# Changing a minibinder against an actinomycete ABM domain-containing protein

Target, an ABM domain-containing protein from Actinomycetes: MIYEYAYLYITRGREAEFERALVAASPILRSAEGCRSVDLYRDVEAEGPYLLRVGWASLEDHVEKFPKSKQAPEFAAAIEHFFDREPTLRHFDSQPVGAGIG

Starting binder, 91 residues: NKRKLTEEEAEEIRKRKKELEEEIEYLEKKVKKLKEIVKIAEELNGGGGDEELEEIIRVLKPLTYRHEEQIWINMIMLMRAERFLREYANQ

Co-folded model of the target and the binder:
């Protein structure tokens, strides 16, 4: 299992609307093959940016299968108009290094 | 709320839309070829043990994933550009 971390830049003043839209659209993403979880976090150091964390069974489920699914355009259409600029994405193993470095 | 786009802004968005379309096409072709190379290397390696083939797979597989990720990002940004151009046409 892996986590996708997407840093999203939301148009200033539309943050609350975006939060509601993402919550409403999250079932679309959760219905995608291999999607295990969807969580949205506010950036506490800057106004407007968000971290979207999506759990995937495999990297292929997100980067190969999801873009070709019916869910991808539906999810994108629900949220793309909030974007101020291109999002940045990274993927990480779900297993912490050293059993919970703390 | 919605500000009107100028013709100059719309032309810049059309240029960006074309760049996104071209990059998606290029990356899709590249990913197809990279996947073919990885598959051949995996078949030749069999159950493992060929260090050179394992290195090829180790380098190319993550590159393929990065390109697929960029295709997805570009698709989102293309959808956004198309929305702006529709709004411009209707203002």
């Amino acid at each position: 299992m892996i986590y996708e971390y997407a840093y999203l830049y939301i148009t200033r003043g539309r943050e609350a609307e975006f939060e509601r839209a993402l919550v409403a659209a999250s079932p679309i993403l959760r219905s995608a093959e291999g999607c295990r979880s969807v969580d949205l976090y506010r950036d506490v150091e800057a106004e407007g940016p968000y971290l979207l964390r999506v759990g995937w069974a495999s990297l292929e489920d997100h980067v190969e299968k999801f873009p070709k699914s019916k869910q991808a355009p539906e999810f994108a259409a629900a949220i793309e108009h909030f974007f101020d600029r291109e999002p940045t994405l990274r993927h990480f193993d779900s297993q912490p290094v050293g059993a919970g470095i703390g | 709320n919605k500000r009107k786009l100028t013709e100059e802004e719309a032309e810049e968005i059309r240029k960006r839309k074309k760049e996104l379309e071209e990059e998606i096409e290029y990356l899709e072709k590249k990913v197809k070829k990279l996947k073919e190379i990885v598959k051949i290397a995996e078949e030749l390696n069999g159950g493992g043990g060929d260090e050179e083939l394992e290195e090829i797979i180790r380098v190319l597989k993550p590159l393929t994933y990065r390109h697929e990720e960029q295709i997805w990002i570009n698709m989102i940004m293309l959808m956004r550009a198309e929305r702006f151009l529709r709004e411009y046409a209707n203002q």

The binder's second helix lies across a site with hydrophobic target residues, including V63, F66, F83 and L89, and acidic ones, including E64, E80 and E86. Its first helix adds salt bridges, from R16 to target E86 and from K35 to target E64.

All structures and binding outcomes here are computed estimates, not measurements. Each mutant changes the best binder so far, called the reference, and is compared with it.

## Mutant 1

What comes of I to Y at position 73, I to V at 76 and M to F at 79? I73 touches target E86 and L89, I76 meets target F83, and M79 covers target P73, A76, A77 and E80.

The mutant comes out far behind in the prediction, with no reliable placement. The new rings may crowd the interface, but no change is isolated.

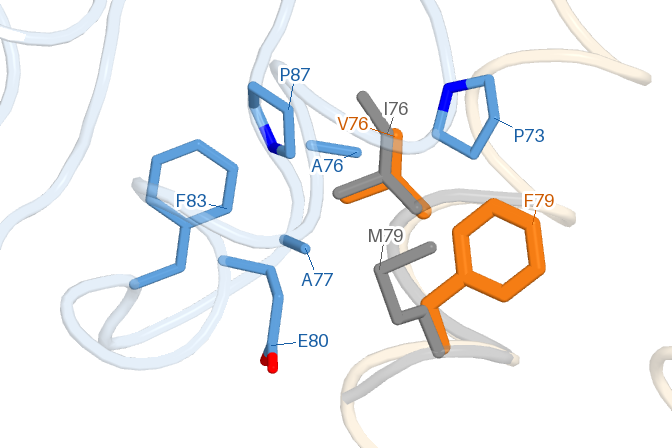
M to F at 79 and I to V at 76, overlaid on the reference pose near target A76 and F83, with old side chains gray, new ones orange and target residues blue. Each close-up shows one of several predicted models, with close polar atoms joined by dashes; the description keeps to bonds found in a majority of the models.

## Mutant 2

What about W to G at position 72, M to Y at 77 and M to N at 79? W72 rests against target F66, P67, A72 and A76, M77 against target E86, and M79 against the patch around target A77.

These changes are expected to reduce affinity sharply, and the pose is uncertain. Losing the indole ring and two methionines plausibly strips away hydrophobic contact, and glycine can destabilize helices.

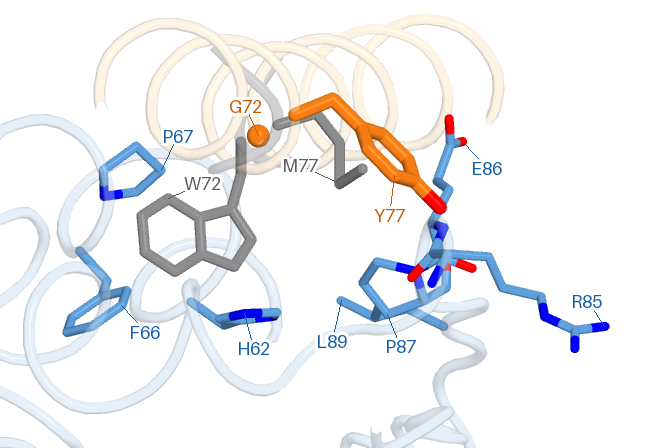
M to Y at 77 and W to G at 72, overlaid on the reference pose near target F66 and E86.

## Mutant 3

How do E to I at position 68, W to Y at 72 and I to N at 76 fare? E68 touches target V63 and E64, W72 the target's F66 patch, and I76 target F83.

The prediction puts this mutant far behind, without a dependable pose. A smaller ring and a polar amide may cover the hydrophobic surface poorly.

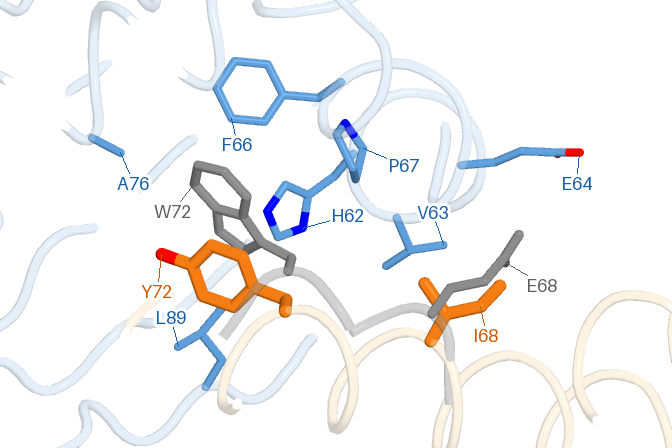
W to Y at 72 and E to I at 68, overlaid on the reference pose near target V63 and F66.

## Mutant 4

What follows from Y to R at position 65 and E to F at 69? Y65 contacts target L59, E60 and V63, hydrogen bonding to E60. E69 contacts target L89 and H91, hydrogen bonding to the histidine.

Predicted affinity falls steeply. No trustworthy complex emerges, so contacts cannot explain why.

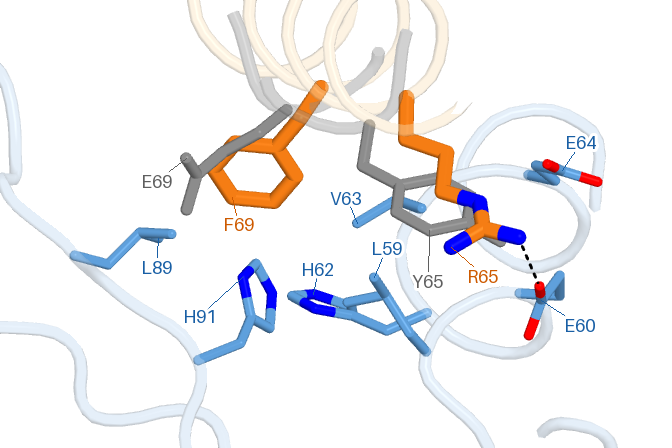
E to F at 69 and Y to R at 65, near target E60, L89 and H91.

## Mutant 5

What about Y to T at position 65 and E to L at 68? Y65 spans target L59, E60 and V63, while E68 touches target V63 and the like-charged E64.

The pair is expected to enhance affinity, and this mutant becomes the reference. T65 retains only target L59, while L68 meets target V63 and E64. Leucine may relieve repulsion and suit the valine, though either change could be responsible.

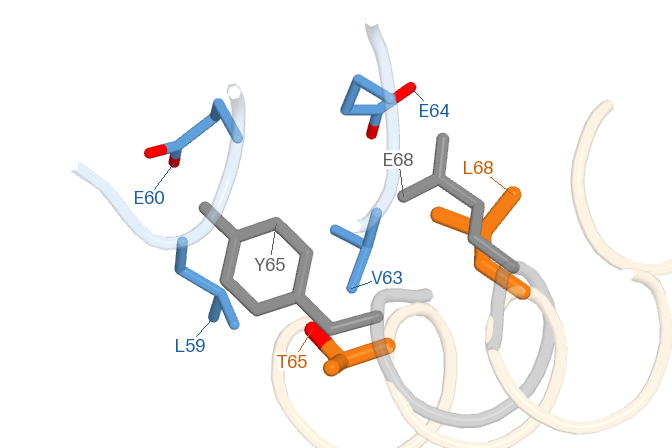
Y to T at 65 and E to L at 68, near target L59, V63 and E64.

## Mutant 6

What does V to I at position 38 do? This first-helix valine has no lasting target contact.

The prediction is essentially level, so the reference stays. I38 also lacks a target partner, although binder R83 gains a hydrogen bond to the backbone of target A77.

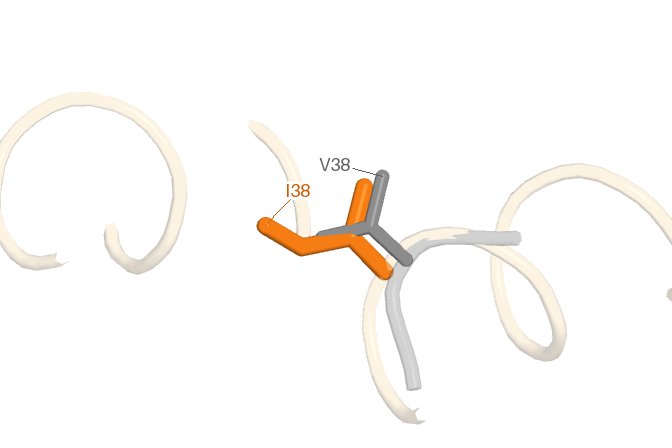
V to I at 38, with no target residue nearby.

## Mutant 7

How do R to K at position 16, Q to L at 70 and R to Y at 80 fare? R16 forms a salt bridge and Q70 a hydrogen bond with target E86. R80 touches target E80 and F83, hydrogen bonding to the latter's backbone.

The mutant lands far behind in the prediction and cannot be placed reliably. Weakening several polar interactions together may be the cause.

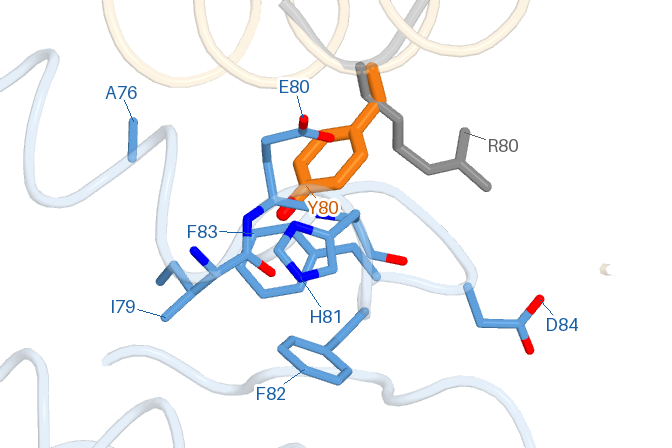
R to Y at 80, overlaid on the reference pose near target E80 and F83.

## Mutant 8

What comes of E to R at position 69, N to R at 74 and R to Q at 80? E69 contacts target L89 and H91, N74 grazes target E86, and R80 meets target E80 and F83.

Expected affinity holds steady, and the reference stays. R69 hydrogen bonds to the target backbone at L89 but nears positive target R90, R74 finds no steady partner, and Q70 loses its bond to target E86. Q80 bonds to the target backbone at E80 and F83. Gains and losses may cancel.

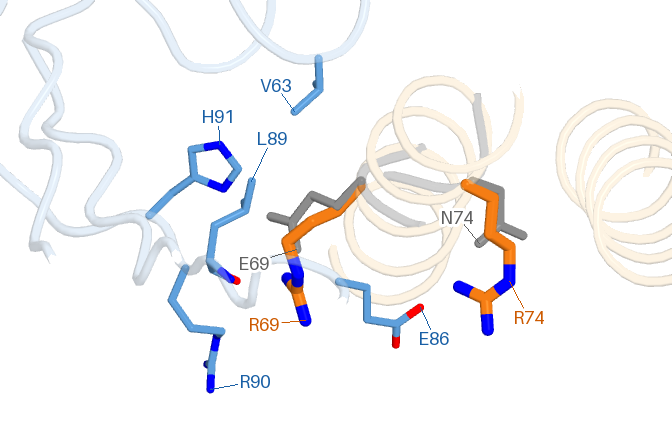
E to R at 69 and N to R at 74, with target E86, L89 and R90.

## Mutant 9

What about I to R at position 76 and R to K at 83? I76 leans against target F83. R83 touches target H81 and forms a salt bridge with target E80.

A large reduction in affinity is predicted, with no clear pose. Burying a charge against phenylalanine could be costly, though the lysine may contribute.

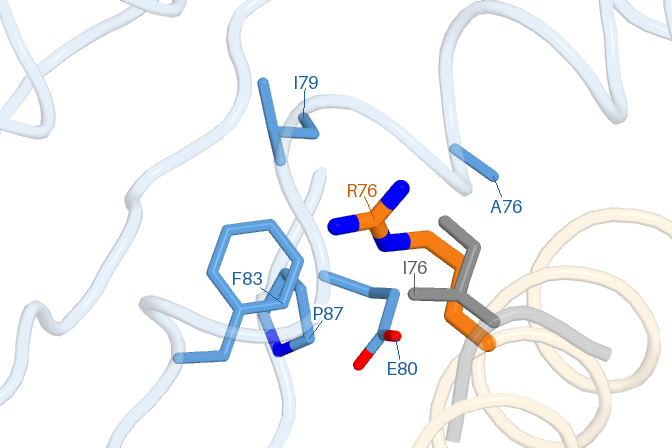
I to R at 76, overlaid on the reference pose near target E80 and F83.

## Mutant 10

What does M to N at position 77 do? The methionine lies against target E86.

This change alone is expected to reduce affinity greatly. N77 keeps the contact and adds a hydrogen bond, but Q70 loses its own bond to target E86, and M79 leaves target E80. The new bond apparently cannot replace methionine's long, flexible fit.

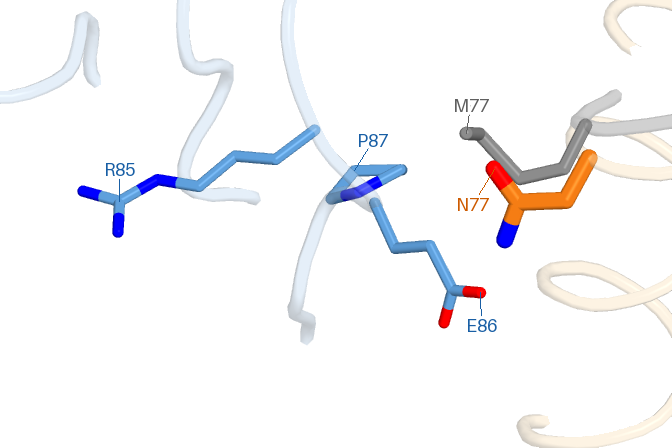
M to N at 77, near target R85, E86 and P87.

## Mutant 11

What follows from Q to R at position 70, I to Y at 73 and R to N at 80? Q70 bonds to target E86, I73 touches target E86 and L89, and R80 bonds to the backbone of target F83.

The mutant comes out far behind in the prediction, its placement unresolved. Tyrosine may be too bulky, or asparagine too short to reach the backbone.

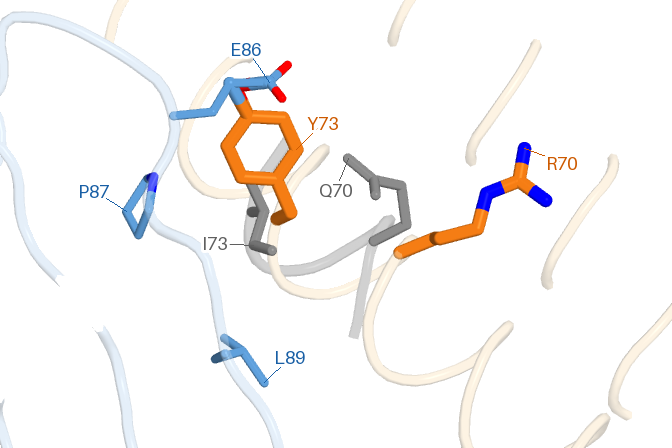
I to Y at 73 and Q to R at 70, near target E86 and L89.

## Mutant 12

How do L to A at position 68, I to Y at 73 and I to L at 76 fare? L68 meets target V63 and E64, I73 target E86 and L89, and I76 target F83.

Modelled affinity drops heavily, with no credible pose. All three mutants with Y73 have fallen far behind, which casts suspicion on that ring without isolating it.

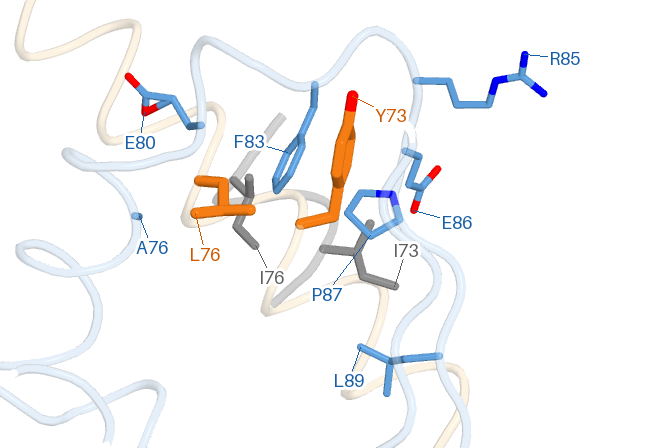
I to Y at 73 and I to L at 76, near target F83, E86 and L89.

## Mutant 13

What about L to K at position 20, E to D at 69 and Q to R at 70? L20 has no steady target partner, E69 contacts target L89 and H91, and Q70 bonds to target E86.

The prediction is roughly a tie, so the reference stays. K20 and R70 form salt bridges with target E86 while R16 loses its own, suggesting competition for one carboxylate. D69 retains only target L89.

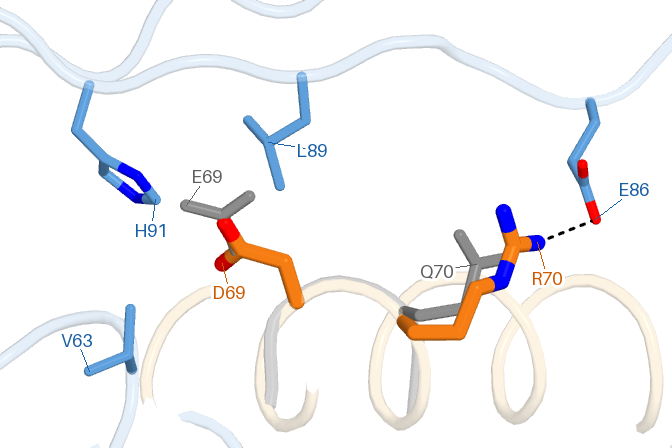
E to D at 69 and Q to R at 70, near target E86, L89 and H91.

## Mutant 14

What does L to M at position 68 do? The leucine rests against target V63 and E64.

Predicted affinity hardly moves, and leucine is kept. Methionine makes the same contacts, so either hydrophobic side chain seems to serve.

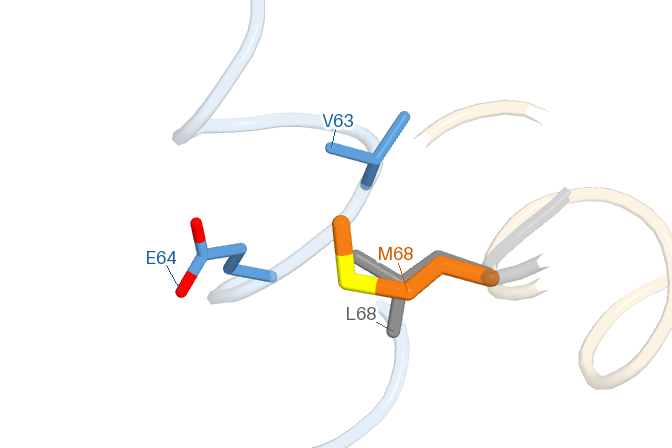
L to M at 68, beside target V63 and E64.

## Mutant 15

What comes of E to T at position 69? The glutamate touches target L89 and hydrogen bonds to target H91.

This mutant comes out ahead in the prediction and becomes the reference. T69 touches both residues without that bond, binder R66 gains contact with target R90, and I73 leaves target L89. A small, uncharged side chain probably costs less to bury here.

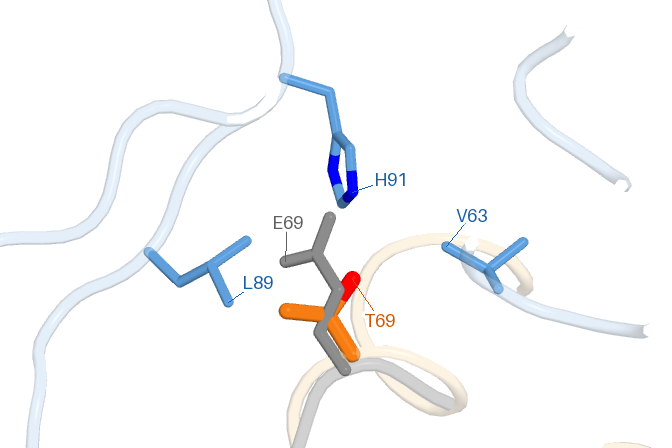
E to T at 69, near target V63, L89 and H91.

## Mutant 16

How do V to I at position 38, D to N at 50 and R to H at 83 fare? Neither V38 nor the loop residue D50 steadily contacts the target. R83 touches target H81 and pairs with the charge of target E80.

Together they are expected to enhance affinity, and all three enter the reference. H83 touches both target residues without a salt bridge, I38 and N50 remain uninvolved, and M79 leaves target E80. These contacts do not explain the gain.

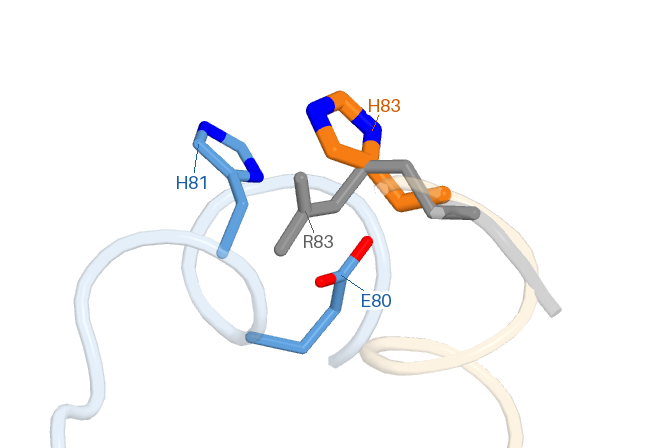
R to H at 83, beside target E80 and H81.

## Mutant 17

What follows from M to L at position 77 and M to V at 79? M77 meets target E86, and M79 covers target P73, A76 and A77.

The prediction places the pair far behind. L77 keeps its contact, while V79 trades target P73 for E80. Binder R80 gains a backbone bond to target E80 but stops resting against target F83, and H83 leaves target H81. Branched side chains may fit less well than flexible methionines.

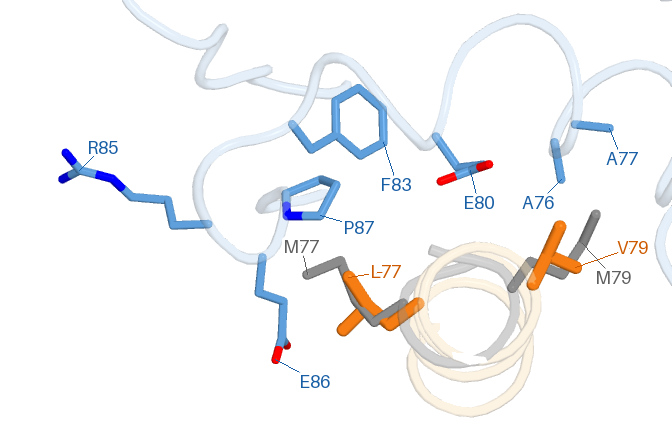
M to V at 79 and M to L at 77, near target A76, E80 and E86.

## Mutant 18

What about L to D at position 68, M to I at 75 and R to D at 80? L68 touches target V63, M75 brushes target P67, and R80 meets target E80 and F83.

The changes are expected to reduce affinity severely, leaving no reliable pose. The aspartates may be repelled by target E64 and E80.

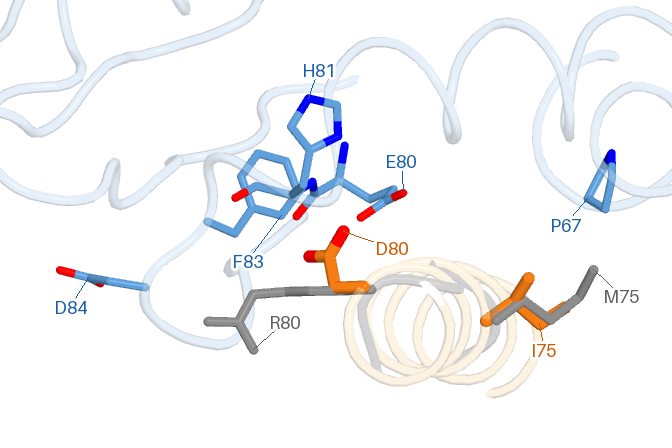
R to D at 80 and M to I at 75, overlaid on the reference pose near target P67, E80 and F83.

## Mutant 19

What does L to I at position 63 do? This second-helix leucine makes no persistent target contact.

Expected affinity is about unchanged, and the reference stays. I63 also lacks a target partner, though W72 regains contact with target P67.

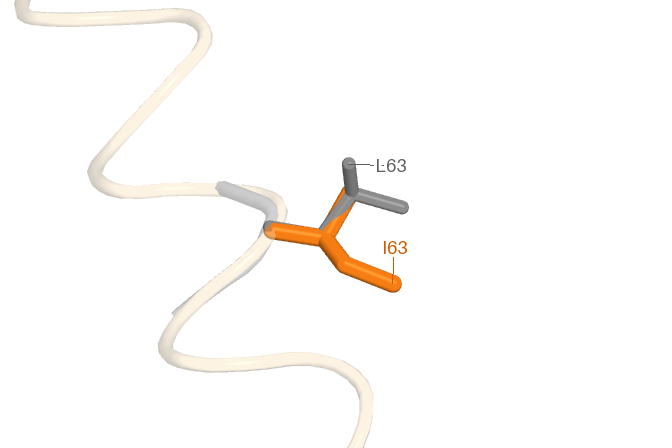
L to I at 63, with no target residue nearby.

## Which design comes out best?

Mutant 16 does, far ahead of the start in the prediction. It carries I38, N50, T65, L68, T69 and H83.

Final sequence: NKRKLTEEEAEEIRKRKKELEEEIEYLEKKVKKLKEIIKIAEELNGGGGNEELEEIIRVLKPLTTRHLTQIWINMIMLMRAEHFLREYANQ

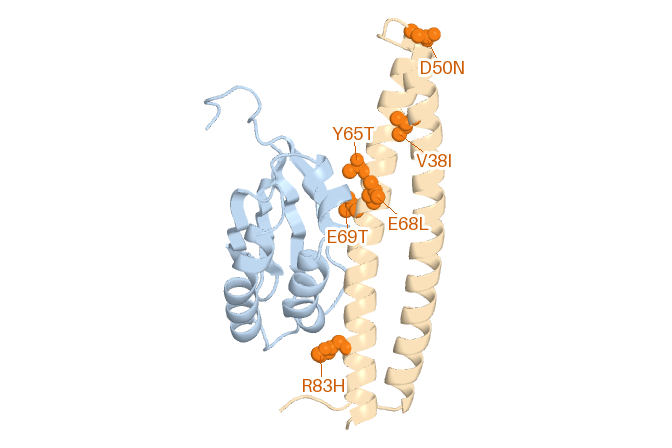
The final complex, with the target pale blue, the binder pale orange and side chains that differ from the start as orange spheres.

## What does this target want from a binder?

The predictions favor a hydrophobic helix face: W72 against target F66, I76 against target F83, I73 and M77 along target E86, and M79 over target P73, A76 and A77. Of these, only M77 is tested alone.

Nearby, they favor leucine or methionine at binder position 68 and small, uncharged threonine at 69. T65 and H83 fit too, though each arrives with other changes. The leading designs also keep polar partners for target E86, such as R16 and Q70, and arginine or glutamine at 80 to reach the target backbone.

The predictions disfavor asparagine at binder position 77. Less certainly, because the changes come in groups, they argue against tyrosine at 73, polar residues at 76, aspartate at 68 or 80, and replacing W72 or M79.